The target was a DUF3253 domain-containing protein from Cyclobacteriaceae.

Target sequence: MDILKVAILEMSRIRADKSFCPSEVVRAMYPESWRHFLTDVREKAWEMYLEGEINLSQKGKSLDKHQKPRGPLRISKPISEGGC

Starting minibinder: MLSEFQRFLKELKEVAKKHGPMNRGALREFFEKNGLSEKEKFQAISYFNMLISLLREPYGDNMSKEQKEDIEMDQTGIEVLKEMLQ

Predicted complex (target, then binder):
């Protein structure tokens, strides 16, 4: 069961056009132990980004898919052709 | 493709829709039918806690009836799963 992927997708859906960091997902899921899941949620987010399921950015810039990032990340919906 | 967990959540929502979001017996039977491991029960509890937080945070008094029923289902599911873990 890939609960972190489902959680990331659901948070992305609810947050709509607002970005969030990976820690917000695990802080909501595991309020007392979320630190133990930081690496896992960051790895999952990276995998999802490479597959085009989410967008990842750092300091307001989308990431190079050839270089796994370090430091704070922002998750948002994938970039798409204009909505309407 | 949908994950097994997404399929589980979709089926749970249909059970709650048919029998009521606060029907503890129906939800317990559903969880038992799915044969959730102890780890899987904790994971579901964690996920439901996240949903409740996310659904209440932005909308407060503006929640639709459906959103309120989703929260009731999540809360009831947590209670039942915790009882099953004892």
């Amino acid at each position: 069961m890939d609960i972190l992927k489902v959680a990331i997708l659901e948070m992305s859906r609810i947050r709509a056009d607002k970005s969030f960091c990976p820690s917000e997902v695990v802080r909501a899921m595991y309020p007392e132990s979320w630190r133990h899941f930081l690496t896992d949620v960051r790895e999952k987010a990276w995998e999802m980004y490479l597959e085009g399921e989410i967008n990842l950015s750092q300091k307001g810039k989308s990431l190079d898919k050839h270089q796994k990032p370090r430091g704070p990340l922002r998750i948002s919906k994938p970039i798409s052709e204009g909505g309407c | 493709m949908l994950s097994e967990f997404q399929r589980f959540l979709k089926e749970l929502k249909e059970v709650a829709k048919k029998h009521g979001p606060m029907n503890r017996g129906a939800l317990r039977e559903f969880f038992e039918k799915n044969g959730l491991s102890e780890k899987e029960k904790f994971q579901a509890i964690s996920y439901f806690n996240m949903l409740i937080s996310l659904l209440r945070e932005p909308y407060g008094d503006n929640m639709s009836k459906e959103q309120k029923e989703d929260i009731e289902m999540d809360q009831t599911g947590i209670e039942v799963l915790k009882e099953m873990l004892q």

Every structure here was modelled, and every effect on binding comes from a computed interface score rather than a measurement.

## Mutant 1: S46L

S46, on the binder's third helix, lay against target M29 and Y30 and hydrogen-bonded to the M29 backbone. Leucine ranked lower than the starting design, which remained the parent sequence. The mutant could not be placed reliably on the target, perhaps because leucine was too bulky for this spot.

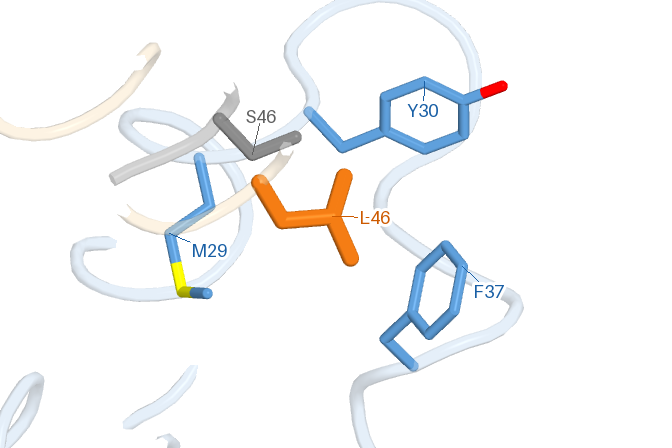
S46L near target M29, Y30 and F37, with the old side chain in gray, the new one in orange and target residues in blue. These views use one predicted model apiece and draw its polar contacts as dashes; the text goes by what most predictions agree on, which may be fewer bonds.

## Mutant 2: F5Y

On the binder's first helix, F5 touched target M1, I3 and V6. The predicted effect of tyrosine was negative. No dependable binding mode emerged, so a penalty for putting a hydroxyl among nonpolar side chains is only a guess.

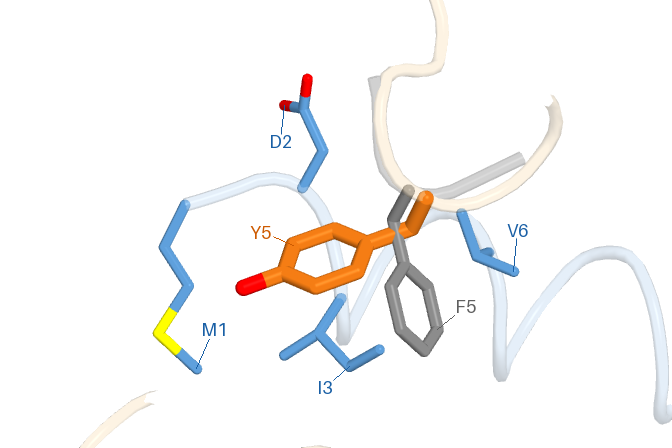
F5Y beside target M1, D2, I3 and V6.

## Mutant 3: P58E

P58 sat in the binder's third helix without any consistent target contact. Glutamate ranked far higher, and P58E entered the parent sequence. E58 lay against target I14 and R15 and formed salt bridges with R15 and K18, while binder L54 also reached R15. Either the charge pairing or the removal of a helix-distorting proline could have been responsible.

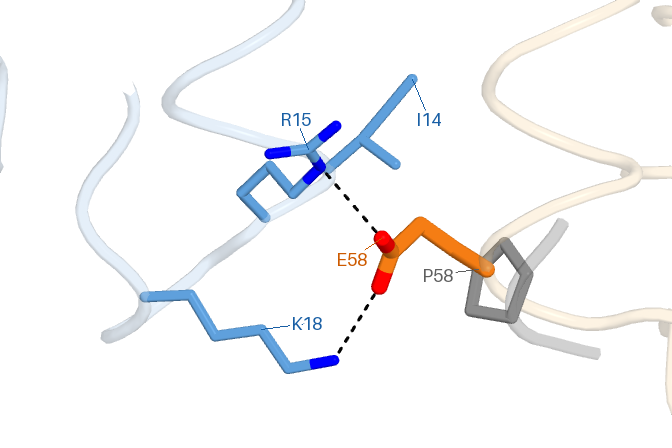
P58E with target I14, R15 and K18.

## Mutant 4: S46Y

In the new parent, binder S46 still rested on target M29 and Y30. With tyrosine there, the design was less likely to bind, by the model. The ring met the same two residues, suggesting that it added bulk without finding new partners.

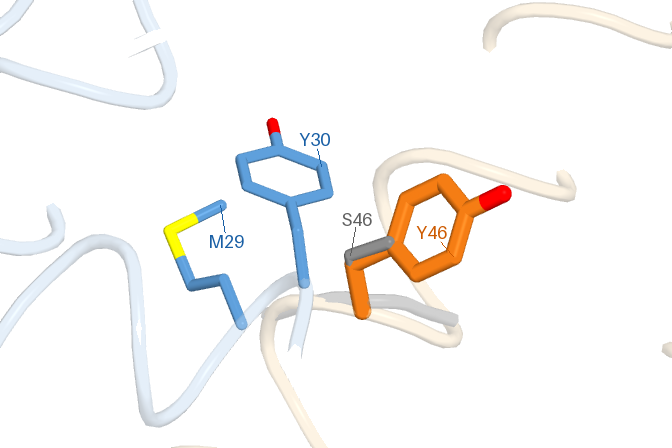
S46Y next to target M29 and Y30.

## Mutant 5: E58M

Binder E58 touched target I14 and paired with the positive charges of R15 and K18. Methionine was inferior by the score. It still contacted I14 and R15, but the salt bridges disappeared and binder L55 lost touch with I14. A long nonpolar chain may have been a poor fit beside these basic residues.

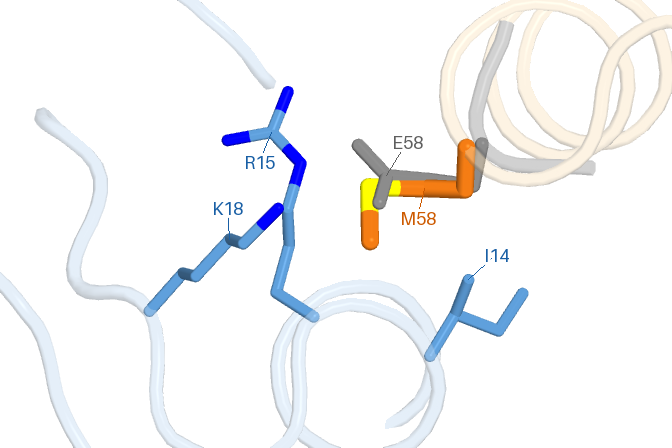
E58M alongside target I14, R15 and K18.

## Mutant 6: M50I

M50, midway along the binder's third helix, nestled against target A7, A28 and M29. Isoleucine ranked far lower and gave no trustworthy model of the complex. Both residues are hydrophobic, so shape probably mattered: isoleucine is shorter and branches near the backbone, whereas methionine can bend into a narrow space.

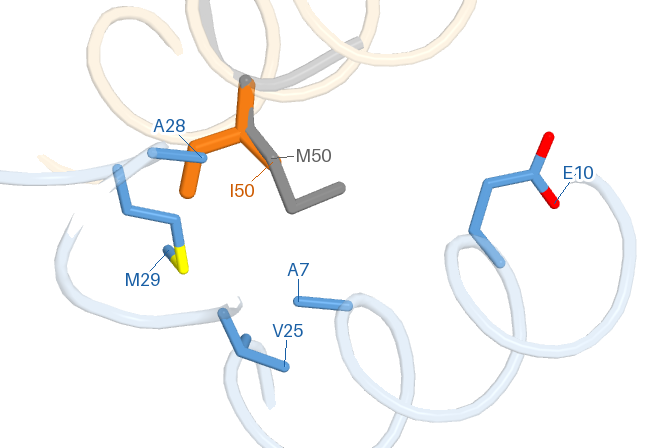
M50I laid onto the parent's pose, with target A7, E10, V25, A28 and M29.

## Mutant 7: Y47W

One turn earlier, binder Y47 spanned target I3, V6, A7 and E10. Tryptophan had a strongly negative predicted effect. It kept those partners, while binder L2 gained contact with target K5 and V6, and binder M50 with target E10. These contacts do not explain the drop, though the larger ring may have shifted the fit.

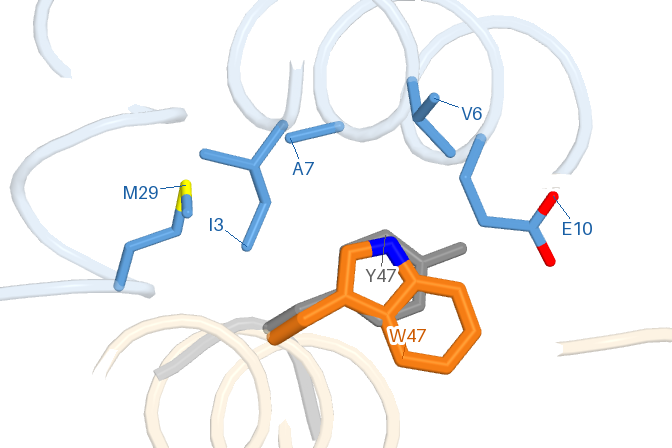
Y47W among target I3, V6, A7, E10 and M29.

## Mutant 8: S46I

This mutation put a branched side chain where binder S46 met target M29 and Y30. It ranked below the parent sequence. I46 touched the same pair, but binder E58 no longer lay snugly against target R15. As with leucine and tyrosine, excess size was the likely problem.

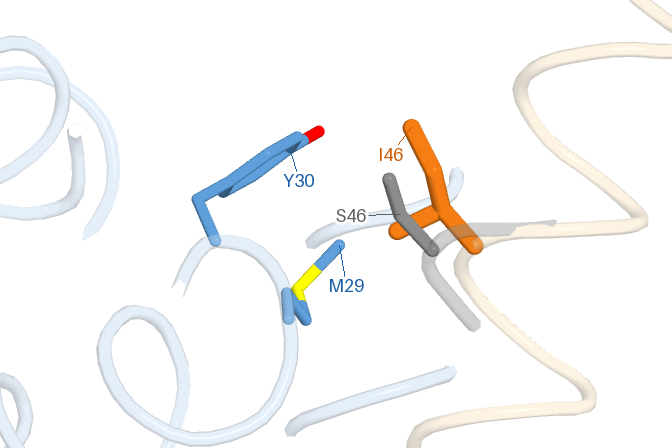
S46I beside target M29 and Y30.

## Mutant 9: Y59A

Y59, on the binder's third helix, only grazed target I14. By the model, the alanine mutant was much less likely to bind. A59 had no lasting target contact, and binder L54 and E58 both lost their packing against target R15. The tyrosine may have helped hold this part of the binder in position.

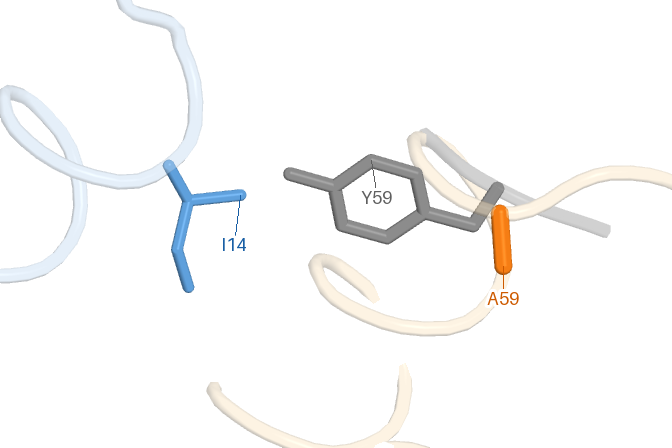
Y59A near target I14.

## Mutant 10: E58A

Alanine replaced binder E58, which contacted target I14 and formed salt bridges with R15 and K18. The ranking was essentially unchanged, and the parent kept glutamate. A58 merely brushed I14, and binder L54 lost contact with R15. Since the salt bridges were dispensable, the gain from P58E probably came mostly from removing proline, and methionine's penalty from its own nonpolar bulk.

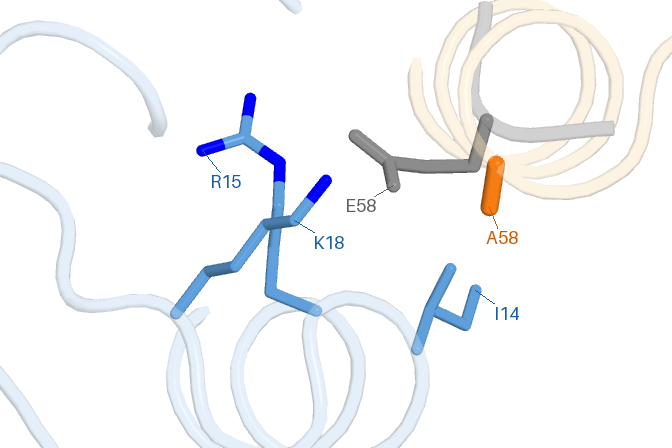
E58A with target I14, R15 and K18.

## Mutant 11: A44I

A44, on the binder's third helix, made only marginal contact with target I3. Isoleucine was superior by the score, so A44I joined P58E in the parent sequence. Its contact with I3 was still faint, leaving the gain largely unexplained. A better hydrophobic fit at the edge of the interface is one possibility.

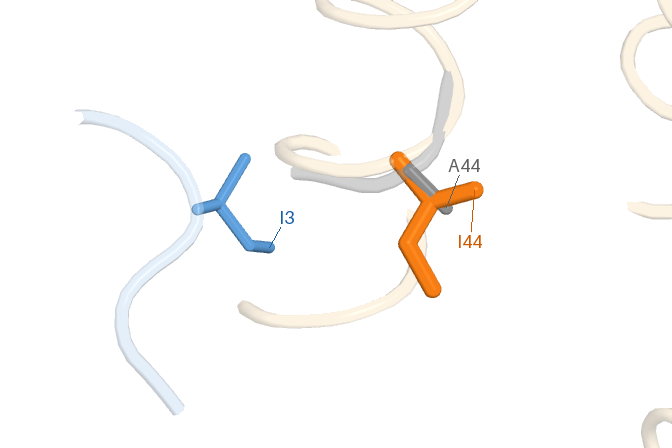
A44I next to target I3.

## Mutant 12: E57Y

Binder E57 formed a salt bridge from the third helix to target R15. The predicted effect of tyrosine was about neutral, and it was not carried forward. Y57 found no regular partner, although binder E40 picked up target M1 and binder Y59 settled against target I14. Either the salt bridge contributed little or these contacts offset its loss.

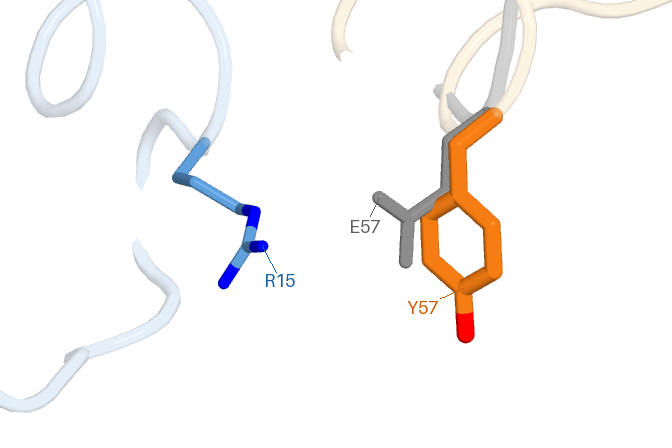
E57Y beside target R15.

## Mutant 13: M50R

In this parent, binder M50 was surrounded by target A7, M11, A28 and M29. Arginine was far inferior by the score, and the model could not settle on a bound arrangement. Burying a charge in such a nonpolar patch would be expected to carry a heavy cost.

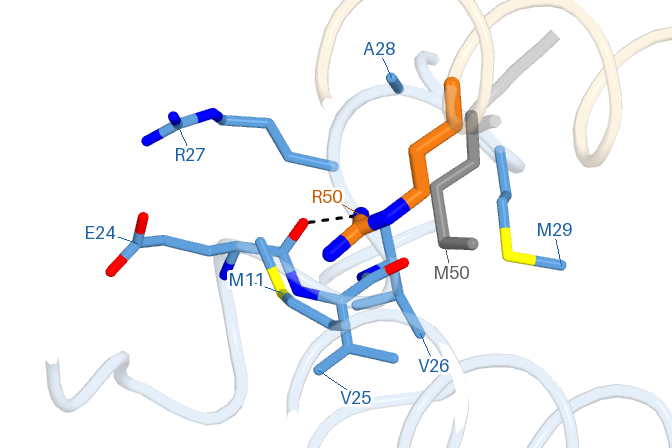
M50R with target M11 and the stretch from E24 to M29.

## Mutant 14: I44M

Binder I44 lay just within reach of target I3. Methionine ranked lower, so isoleucine stayed. M44 touched I3 just as lightly, and the contacts offer no explanation. The stiffer, branched isoleucine may simply have filled the local space better than either methionine or alanine.

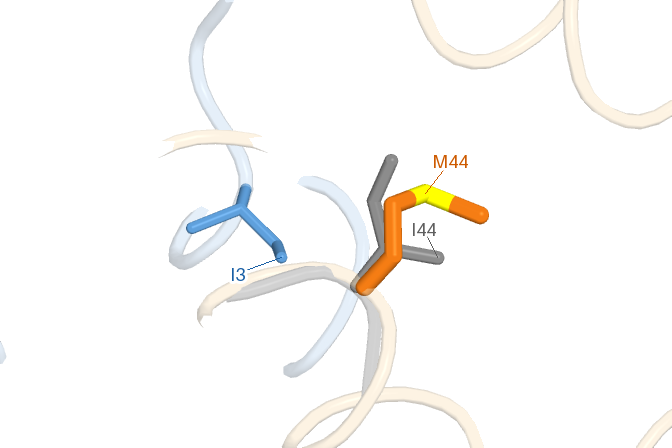
I44M near target I3.

## Mutant 15: S46G

Glycine removed the side chain of binder S46, which touched target M29 and Y30 and hydrogen-bonded to the M29 backbone. The model rated this mutant more likely to bind, and S46G was added to the parent sequence.

G46 only skimmed target A28, M29 and Y30, but binder F42 now lay against target Y30 and F37 and made a backbone hydrogen bond to Y30. Binder Y47 lost contact with target I3, as did binder L55 with target I14. Glycine usually destabilizes a helix, but here it probably allowed a closer approach, consistent with all three larger replacements ranking lower.

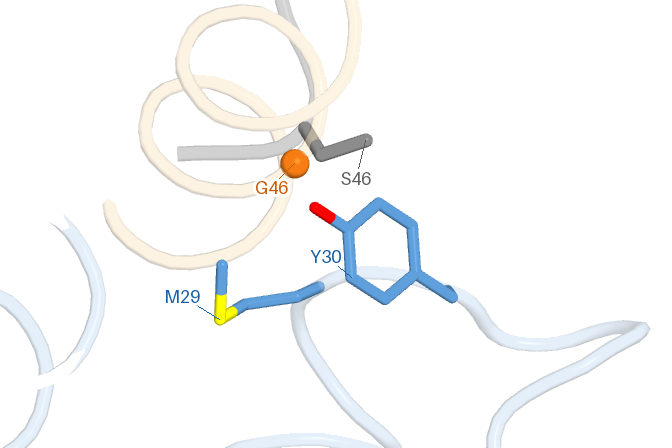
S46G alongside target M29 and Y30.

## Mutant 16: F5Y

Binder F5, still against target M1, I3 and V6, was changed to tyrosine in the parent carrying A44I, S46G and P58E. The two ranked about level, and phenylalanine was retained. Y5 kept the same partners. This mutation had ranked lower in the starting design, so an interface better supported elsewhere may have tolerated the hydroxyl more easily.

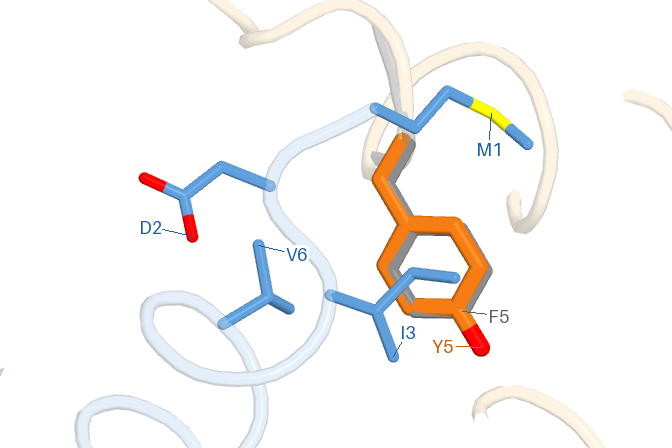
F5Y among target M1, D2, I3 and V6.

## The best design and what the predictions favored

The best design combined A44I, S46G and P58E. It ranked far higher than the start, and its interface was predicted with confidence.

Its sequence: MLSEFQRFLKELKEVAKKHGPMNRGALREFFEKNGLSEKEKFQIIGYFNMLISLLREEYGDNMSKEQKEDIEMDQTGIEVLKEMLQ

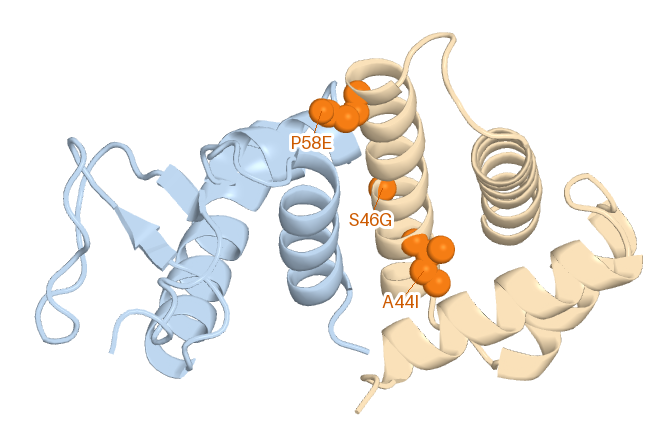
The whole complex, with the target in pale blue, the binder in pale orange and the mutations A44I, S46G and P58E as orange spheres.

The predictions favored a mostly hydrophobic binder face, with F5 on target M1, I3 and V6, Y47 on target V6, A7 and E10, and L54 on target M11 and I14. At its centre, flexible M50 fitted against target A7, M11, A28 and M29. Isoleucine was preferred at binder position 44 and glycine at 46, with nearby F42 reaching target Y30 and F37. Position 58 suited helix-friendly glutamate or alanine, and tyrosine was preferred at 59 despite little direct contact. The salt bridges from binder E57 and E58 each appeared optional.

By the same predictions, a binder should avoid bulky residues at 46, tryptophan at 47, isoleucine or arginine at 50, proline or methionine at 58, and trimming Y59 to alanine.